The binder, an antibody Fv, covered a patch of chlorite dismutase from Hyphomicrobiales made of beta strands, neighbouring loops and nearby helix. Structures and changes in binding all came from computational modelling, with nothing measured.

Target sequence: MPSHDNDNVTPVIFRACTFKEPEGRAAEITAVFPAELGAYDANTMSCYAHLGQHGICDVGWYIRTRPATPEEYADLKRELEAAPFGYRFKVYDRMQPWMRTARLAQERSLRGRGA

Starting design: VH: EVQLLESGGGLVQPGGSLRLSCAASGFTFILYSMAWVRQAPGKGLEWVSLLFNPRNITYYADSVKGRFTISRDNSKNTLFLQMNRLRVEDTAVYFCVRLSYGIYPYFELWGRGTLVTVSS VL: DIQMTQSPSTLSASVGDRVTMTCRASQTVSSYLAWYQQKPGKAPKLLIYQASTLQSGIPSRFSGSGSGTEFTLTISSLQPDDVATYYCQQYYKLYTFGLGTKVEIK

Backbone model:
Amino acid sequence: MPSHDNDNVTPVIFRACTFKEPEGRAAEITAVFPAELGAYDANTMSCYAHLGQHGICDVGWYIRTRPATPEEYADLKRELEAAPFGYRFKVYDRMQPWMRTARLAQERSLRGRGA
Amino acid sequence: EVQLLESGGGLVQPGGSLRLSCAASGFTFILYSMAWVRQAPGKGLEWVSLLFNPRNITYYADSVKGRFTISRDNSKNTLFLQMNRLRVEDTAVYFCVRLSYGIYPYFELWGRGTLVTVSS
Amino acid sequence: DIQMTQSPSTLSASVGDRVTMTCRASQTVSSYLAWYQQKPGKAPKLLIYQASTLQSGIPSRFSGSGSGTEFTLTISSLQPDDVATYYCQQYYKLYTFGLGTKVEIK
Repeated sequence: MPSHDNDNVTPVIFRACTFKEPEGRAAEITAVFPAELGAYDANTMSCYAHLGQHGICDVGWYIRTRPATPEEYADLKRELEAAPFGYRFKVYDRMQPWMRTARLAQERSLRGRGA
Repeated sequence: EVQLLESGGGLVQPGGSLRLSCAASGFTFILYSMAWVRQAPGKGLEWVSLLFNPRNITYYADSVKGRFTISRDNSKNTLFLQMNRLRVEDTAVYFCVRLSYGIYPYFELWGRGTLVTVSS
Repeated sequence: DIQMTQSPSTLSASVGDRVTMTCRASQTVSSYLAWYQQKPGKAPKLLIYQASTLQSGIPSRFSGSGSGTEFTLTISSLQPDDVATYYCQQYYKLYTFGLGTKVEIK
């Protein structure tokens, strides 16, 4: 399995969600951690909403959003890189196949540990 | 069948310590973020602490920062709240809570609560 | 901090009455607002999430509405089993509860 986070670098994709807002409002920006299993199912990922909390999203939500521009996500990225979180990011524009593979491996590990 | 059961409450003097436990059953504990919410006698609800599962990131209400520590033992399906330097205003029933999943998680499942009384 | 103001603090009504209570946020919480029911001596129970979505197993006489800063919980026909305190909670930026509305039967 190829290594892609050996230096504590966290893969992240910033998404803009506009489908819940009236036209003309600023998009809600969400940091998605595509290589991190969110819940029991590999279709879920951990995420962080722009106004202050970690959560769980899924691929169904993800495909309804668009990529956030660097200008749109700059503040959120800075917030997450600062204390107390201290992330070191590698920002991706889109989901990579290895990210799903990583989530599948985590899902298998949890079922093996729970067995 | 899905249950949260708190324990460890009791009477303690100001400045003392207590450790609350919350036993989870009927669901895959390791996959869920968890929280503590308290309710002073005859009063409303106050969120106390949150443990976000995927990275063990912890959040605390300002009223308890530096005094309370949330943690979990996944091998025992148990959530903990270590409460130090207790004050009279910490007197409350403490509820263990499982968070929903979602981008903005809410408090989906509540335990029965355990009473903590802080008095001299 | 986002403050949540509930009104009225206490509400008395007869069985069968339509009961309405409100929750106001000090700043927008979009639709990330939940309602909980708590009976004396019991744990809170989730009624409604995302302002208007009824939790599974909750009677259809409960409904929620609102977005932004103003939210309403309605019980279309009050039943004796609905005697409880009702709390709103924002979950847009961490978590803040209102002080509750206590519902009593005359």

Binder residues are marked heavy or light and numbered sequentially along each chain. All other residues belong to the target. The starting design was the first baseline.

Round 1 put valine in place of heavy Ile103, in CDR-H3, and predicted binding was stronger. Valine gave up Ala49 but kept Cys47, Cys57, Trp61 and the backbone hydrogen bond with Ile56. The shorter branched side chain probably fitted this hydrophobic spot more easily. It entered the baseline.

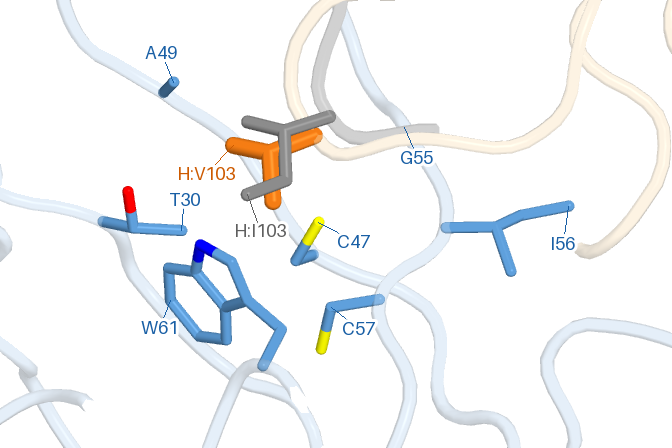
Valine in place of heavy Ile103 near Cys47, Cys57 and Trp61, with the old side chain gray, the new one orange and target residues blue. These views use one predicted model apiece and draw its polar contacts as dashes; only those that persist from model to model count as bonds in the text.

With threonine in place of heavy Ile30 and methionine in place of heavy Phe52, round 2 saw predicted affinity fall. Threonine gained a hydrogen bond to the Leu110 backbone, while methionine kept His54 and Gly55 but lost Ser46. Losing the flat ring may have outweighed the new bond, though neither change was tested alone.

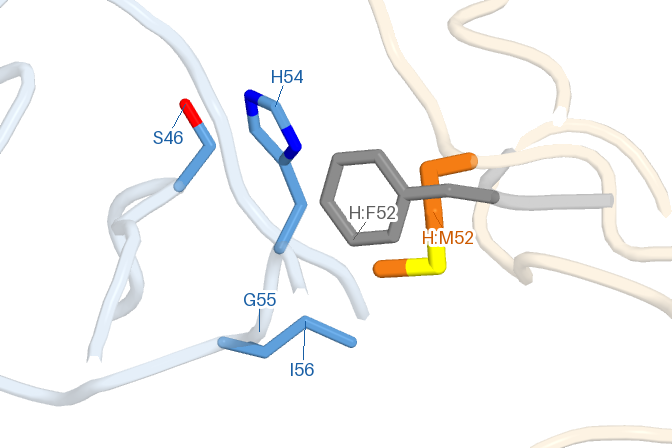
Methionine in place of heavy Phe52, with Ser46, His54 and Gly55.

Round 3 tried serine in place of heavy Pro105, and predicted binding weakened. Proline had rested against Gly55, whereas serine made a backbone hydrogen bond to Gln53. Light Leu94 lost its own bond to Gln53, so the exchange may have brought little in this setting.

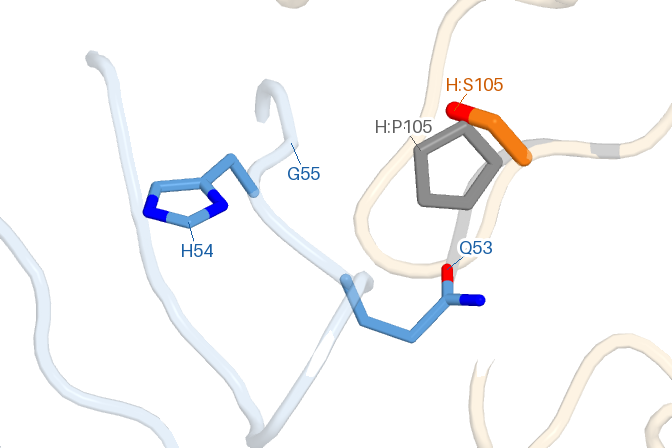
Serine in place of heavy Pro105, with Gln53 and Gly55.

Threonine in place of heavy Ile57, in round 4, lowered predicted affinity. This CDR-H2 position still met His54 and added Phe85, so its contacts did not explain the drop. A hydroxyl may have suited those rings less than a hydrocarbon did.

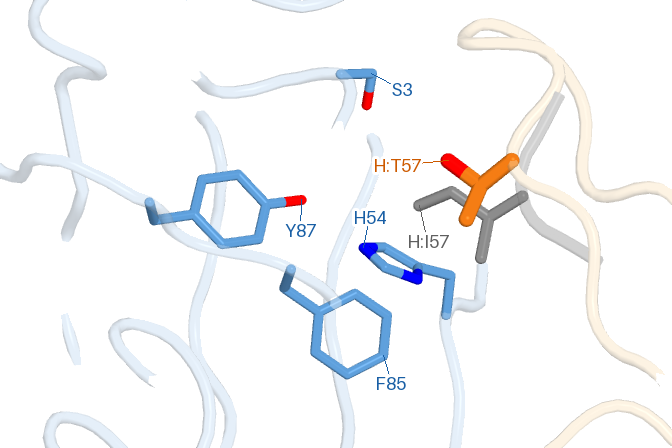
Threonine in place of heavy Ile57, with His54 and Phe85.

Round 5 combined arginine in place of heavy Phe52, isoleucine in place of heavy Tyr59 and asparagine in place of light Leu94. Predicted binding was much weaker. Arginine and asparagine found hydrogen bonds to the backbone of His54 and Leu51, respectively, but isoleucine could not reproduce tyrosine's bonds to His54. Stripping the aromatic rings from around that histidine was a plausible cause.

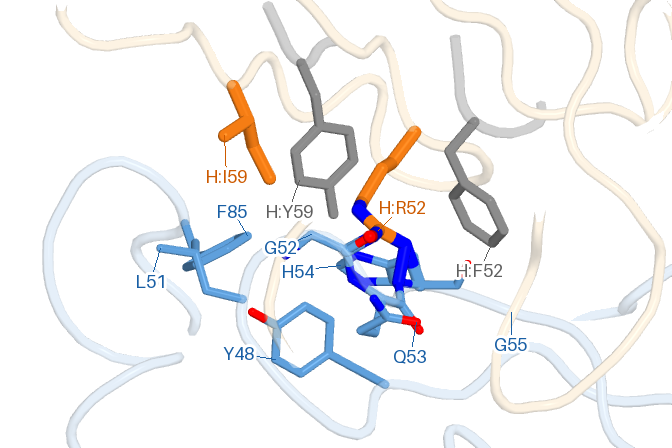
Arginine in place of heavy Phe52 and isoleucine in place of heavy Tyr59, with Gln53, His54 and Phe85.

In round 6, glutamine in place of heavy Tyr101 and serine in place of heavy Gly102 raised predicted affinity. Glutamine kept Ala39 and Ile56 and also reached Tyr40, perhaps through its flexibility. Serine preserved the backbone bond with Ile56. The pair joined the baseline, their separate contributions unknown.

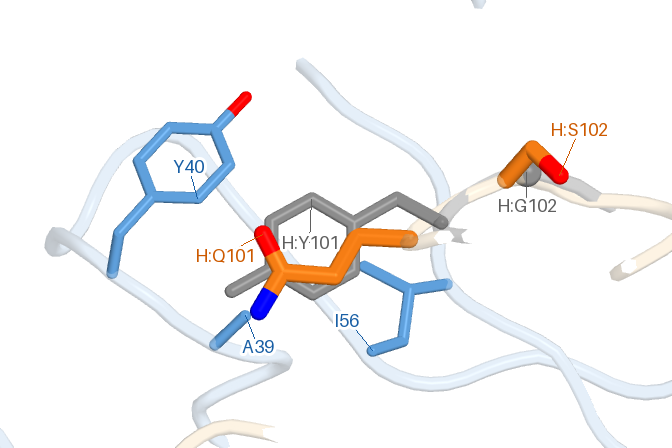
Glutamine in place of heavy Tyr101 and serine in place of heavy Gly102, with Ala39, Tyr40 and Ile56.

Round 7 brought glycine in place of heavy Leu31, glutamine in place of heavy Asn53 and phenylalanine in place of heavy Pro54. Predicted binding held about level. Glycine shed most of leucine's contact with Ala39, Tyr40 and Leu110. Glutamine bonded to the Gly38 backbone, and phenylalanine lay against Leu37 and Gly38 where proline had met Glu36. Gains and losses may have cancelled, and the baseline stayed.

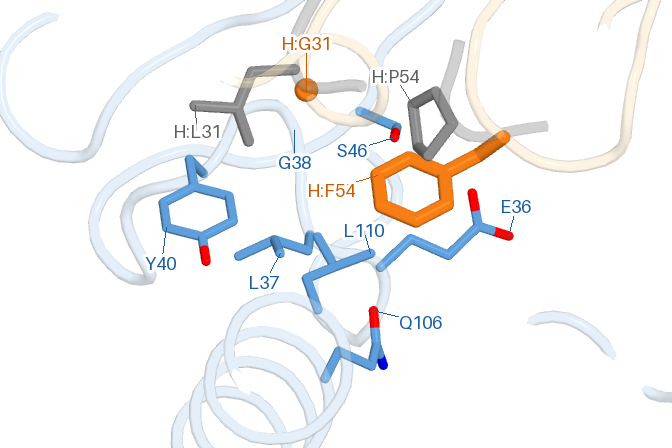
Phenylalanine in place of heavy Pro54 and glycine in place of heavy Leu31, with Leu37, Gly38 and Tyr40.

Leucine in place of heavy Pro105, glutamate in place of light Tyr91 and serine in place of light Tyr95 made up round 8, and predicted affinity fell sharply. Leucine lost Gly55 and only grazed Gln53. Glutamate kept the backbone bond to Gln53, but serine had no lasting contact and light Leu94 lost its bond there. Together they probably loosened the fit around Gln53.

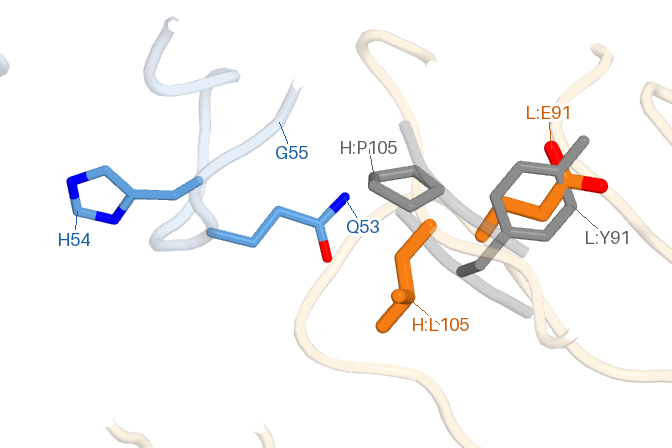
Leucine in place of heavy Pro105 and glutamate in place of light Tyr91, with Gln53 and Gly55.

Round 9 placed glutamate in place of heavy Gln101 and glycine in place of light Leu94, leaving predicted binding far weaker. Glutamate lost Tyr40 and set a charge beside nonpolar Ala39 and Ile56. Glycine kept the backbone bond to Gln53 but may have made CDR-L3 too flexible. Either could have been costly.

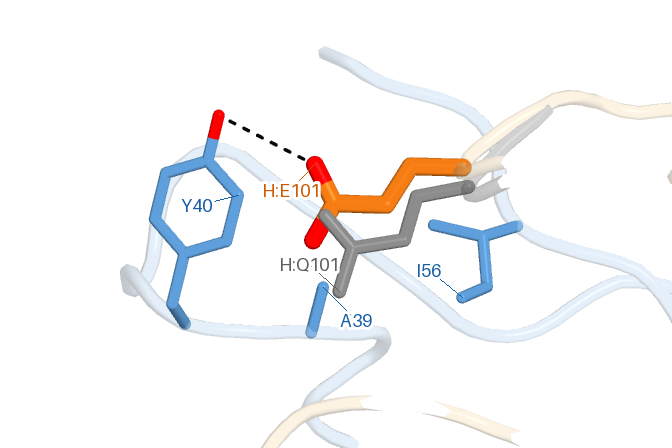
Glutamate in place of heavy Gln101, with Ala39, Tyr40 and Ile56.

For round 10, with serine in place of heavy Gln101 and isoleucine in place of heavy Val103, predicted affinity dropped. Short serine retained Ile56 but no longer reached Ala39 or Tyr40. Isoleucine touched the same residues as valine, although round 1 suggested that its extra bulk contributed to the loss.

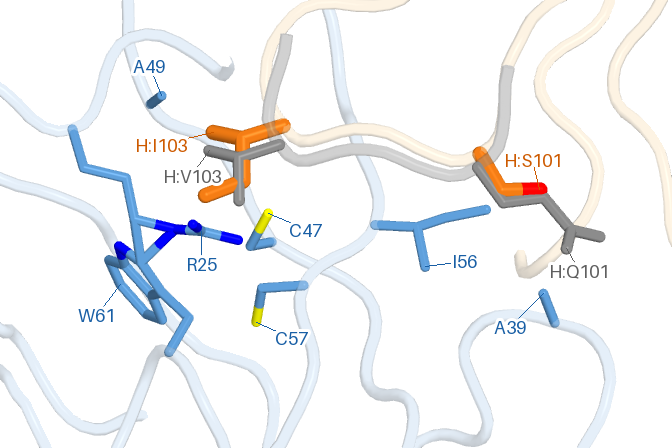
Isoleucine in place of heavy Val103 and serine in place of heavy Gln101, with Ala39, Ile56 and Trp61.

Round 11 paired glycine in place of heavy Leu31 with asparagine in place of light Thr53, and predicted binding strengthened. Glycine merely brushed Ala39 and Tyr40, while neighbouring heavy Ile30 settled against Tyr40, possibly using the freed space. Light position 53 made no lasting contact before or after, though an indirect effect remained possible. Both were carried forward.

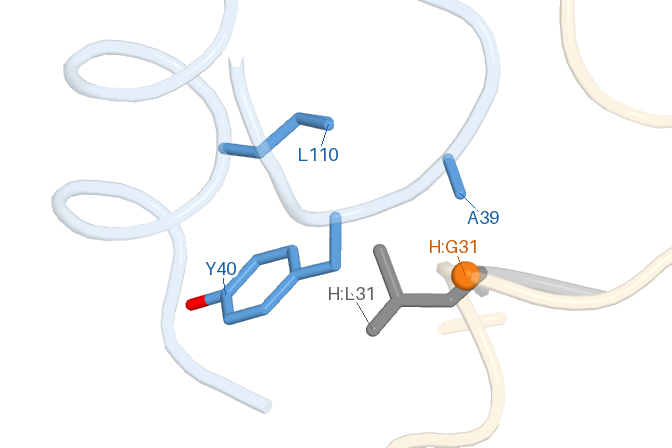
Glycine in place of heavy Leu31, with Ala39, Tyr40 and Leu110.

Round 12 introduced aspartate in place of heavy Pro54, threonine in place of heavy Ser102 and leucine in place of light Tyr92. Predicted affinity fell. Aspartate left Gly38 and Ser46 for glancing contact with Leu110 and Arg113, and heavy Arg55 lost Tyr87. Threonine kept the Ile56 bond, and leucine, like tyrosine, only skimmed the target. A negative charge near Glu36 may have unsettled CDR-H2.

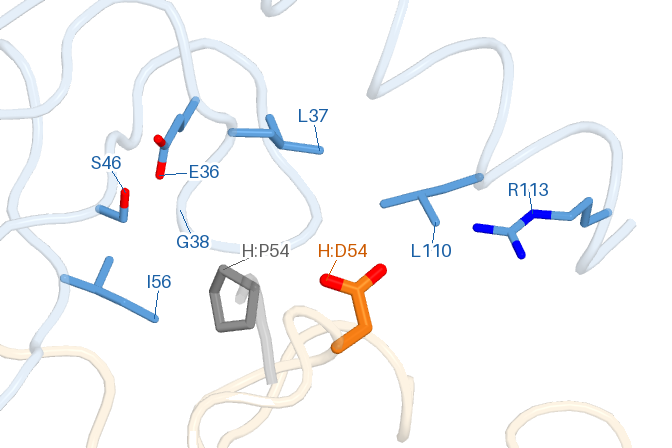
Aspartate in place of heavy Pro54, with Glu36, Gly38, Ser46 and Arg113.

Aspartate in place of heavy Ser33 and glutamine in place of heavy Asn53 left predicted binding essentially unchanged in round 13. Neither original residue had held the target. Aspartate came only lightly against Ile56 and glutamine made no lasting contact, consistent with a peripheral role. Neither was adopted.

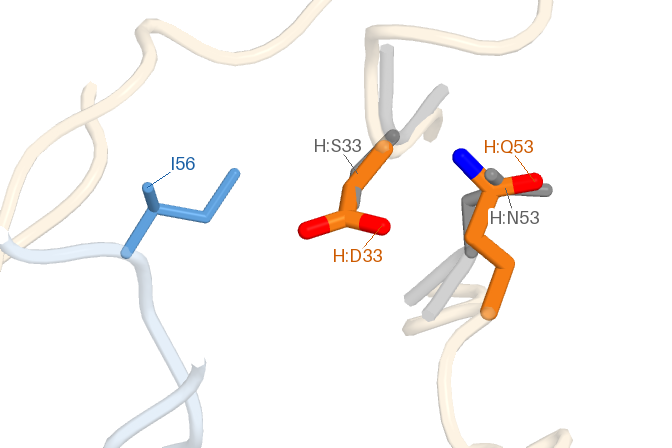
Glutamine in place of heavy Asn53 and aspartate in place of heavy Ser33, with Ile56.

Round 14 combined aspartate in place of heavy Ser33, phenylalanine in place of heavy Pro54 and serine in place of heavy Pro105, and predicted affinity rose. Where proline had met Gly38 and Ser46, phenylalanine spanned Phe33, Glu36, Ser46 and Tyr87. Aspartate stayed marginal, and serine again traded Gly55 for a backbone bond to Gln53. The aromatic packing was an appealing explanation, but phenylalanine had sat differently in round 7 and serine alone had hurt in round 3, so context seemed important. All three entered the baseline.

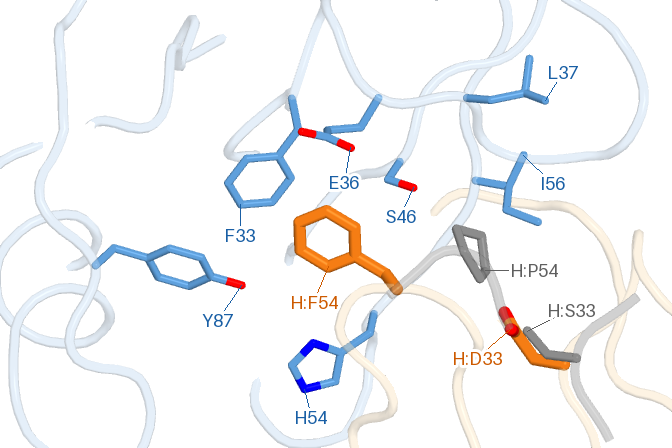
Phenylalanine in place of heavy Pro54 and aspartate in place of heavy Ser33, with Phe33, Glu36, Ser46 and Tyr87.

With arginine in place of heavy Ser105 in round 15, predicted binding hardly moved. Arginine kept the Gln53 bond, added one to the His54 backbone and lay along Gly55 and Ile56. Meanwhile heavy Phe54 lost Phe33, Ser46 and Tyr87, perhaps offsetting those gains. Serine stayed.

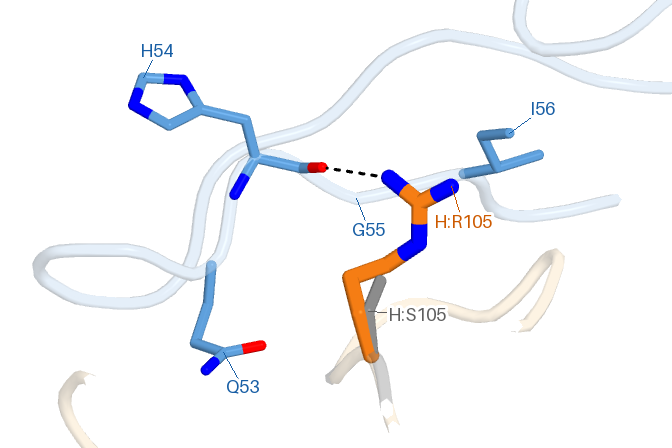
Arginine in place of heavy Ser105, with Gln53, His54, Gly55 and Ile56.

Round 16 tried aspartate in place of heavy Gly31 and threonine in place of heavy Ser105, and predicted affinity fell steeply. Aspartate pressed closer to Ala39 and Tyr40, bonding to the latter's backbone, and threonine kept the Gln53 bond. Elsewhere, heavy Tyr59 and light Leu94 lost Leu51, and heavy Phe52 lost Gly52. A partly buried charge or a shifted pose could have been responsible.

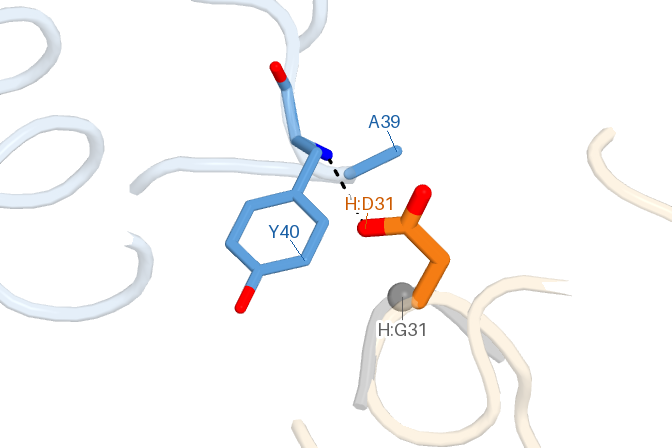
Aspartate in place of heavy Gly31, with Ala39 and Tyr40.

The round 14 design was the best overall, with a confidently modelled interface and much stronger predicted binding than the start. It carried heavy Gly31, Asp33, Phe54, Gln101, Ser102, Val103 and Ser105, plus light Asn53.

Final design: VH: EVQLLESGGGLVQPGGSLRLSCAASGFTFIGYDMAWVRQAPGKGLEWVSLLFNFRNITYYADSVKGRFTISRDNSKNTLFLQMNRLRVEDTAVYFCVRLSQSVYSYFELWGRGTLVTVSS VL: DIQMTQSPSTLSASVGDRVTMTCRASQTVSSYLAWYQQKPGKAPKLLIYQASNLQSGIPSRFSGSGSGTEFTLTISSLQPDDVATYYCQQYYKLYTFGLGTKVEIK

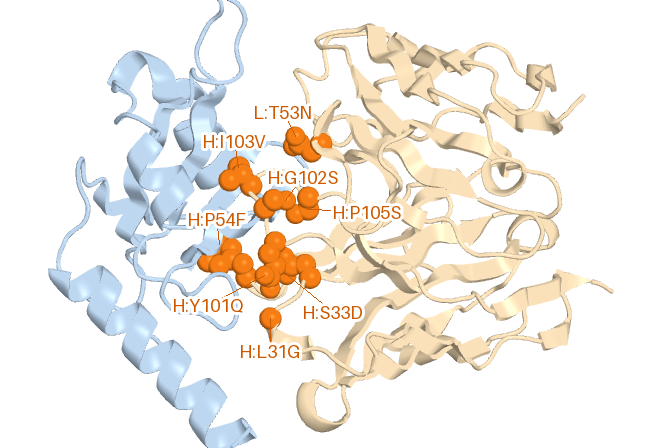
The whole final complex, with the target pale blue, the binder pale orange and side chains that differ from the start as orange spheres.

The predictions favored a binder built around the target stretch from Cys47 to Cys57. Heavy positions 102 and 103 paired their backbones with Ile56, and a compact hydrophobic valine at 103 suited Cys47, Cys57 and Trp61. Heavy Phe52, Ile57 and Tyr59 surrounded His54 with nonpolar surface and hydrogen bonding, while heavy Ser105 and light CDR-L3 held Gln53 and its neighbours. On the flanks, the favored combinations had an aromatic ring at heavy 54 against Phe33 and Tyr87, heavy Arg55 in a salt bridge with Glu36, neutral glutamine at heavy 101, and glycine at heavy 31 beside an Ile30 that reached Tyr40.

The predictions disfavored a polar side chain at heavy 57. They also went against designs that removed the aromatics around His54 or Gln53, or put acidic residues at heavy 31, 54 or 101, although those changes always came with others. Extra hydrogen bonds alone were no reliable guide to stronger predicted binding.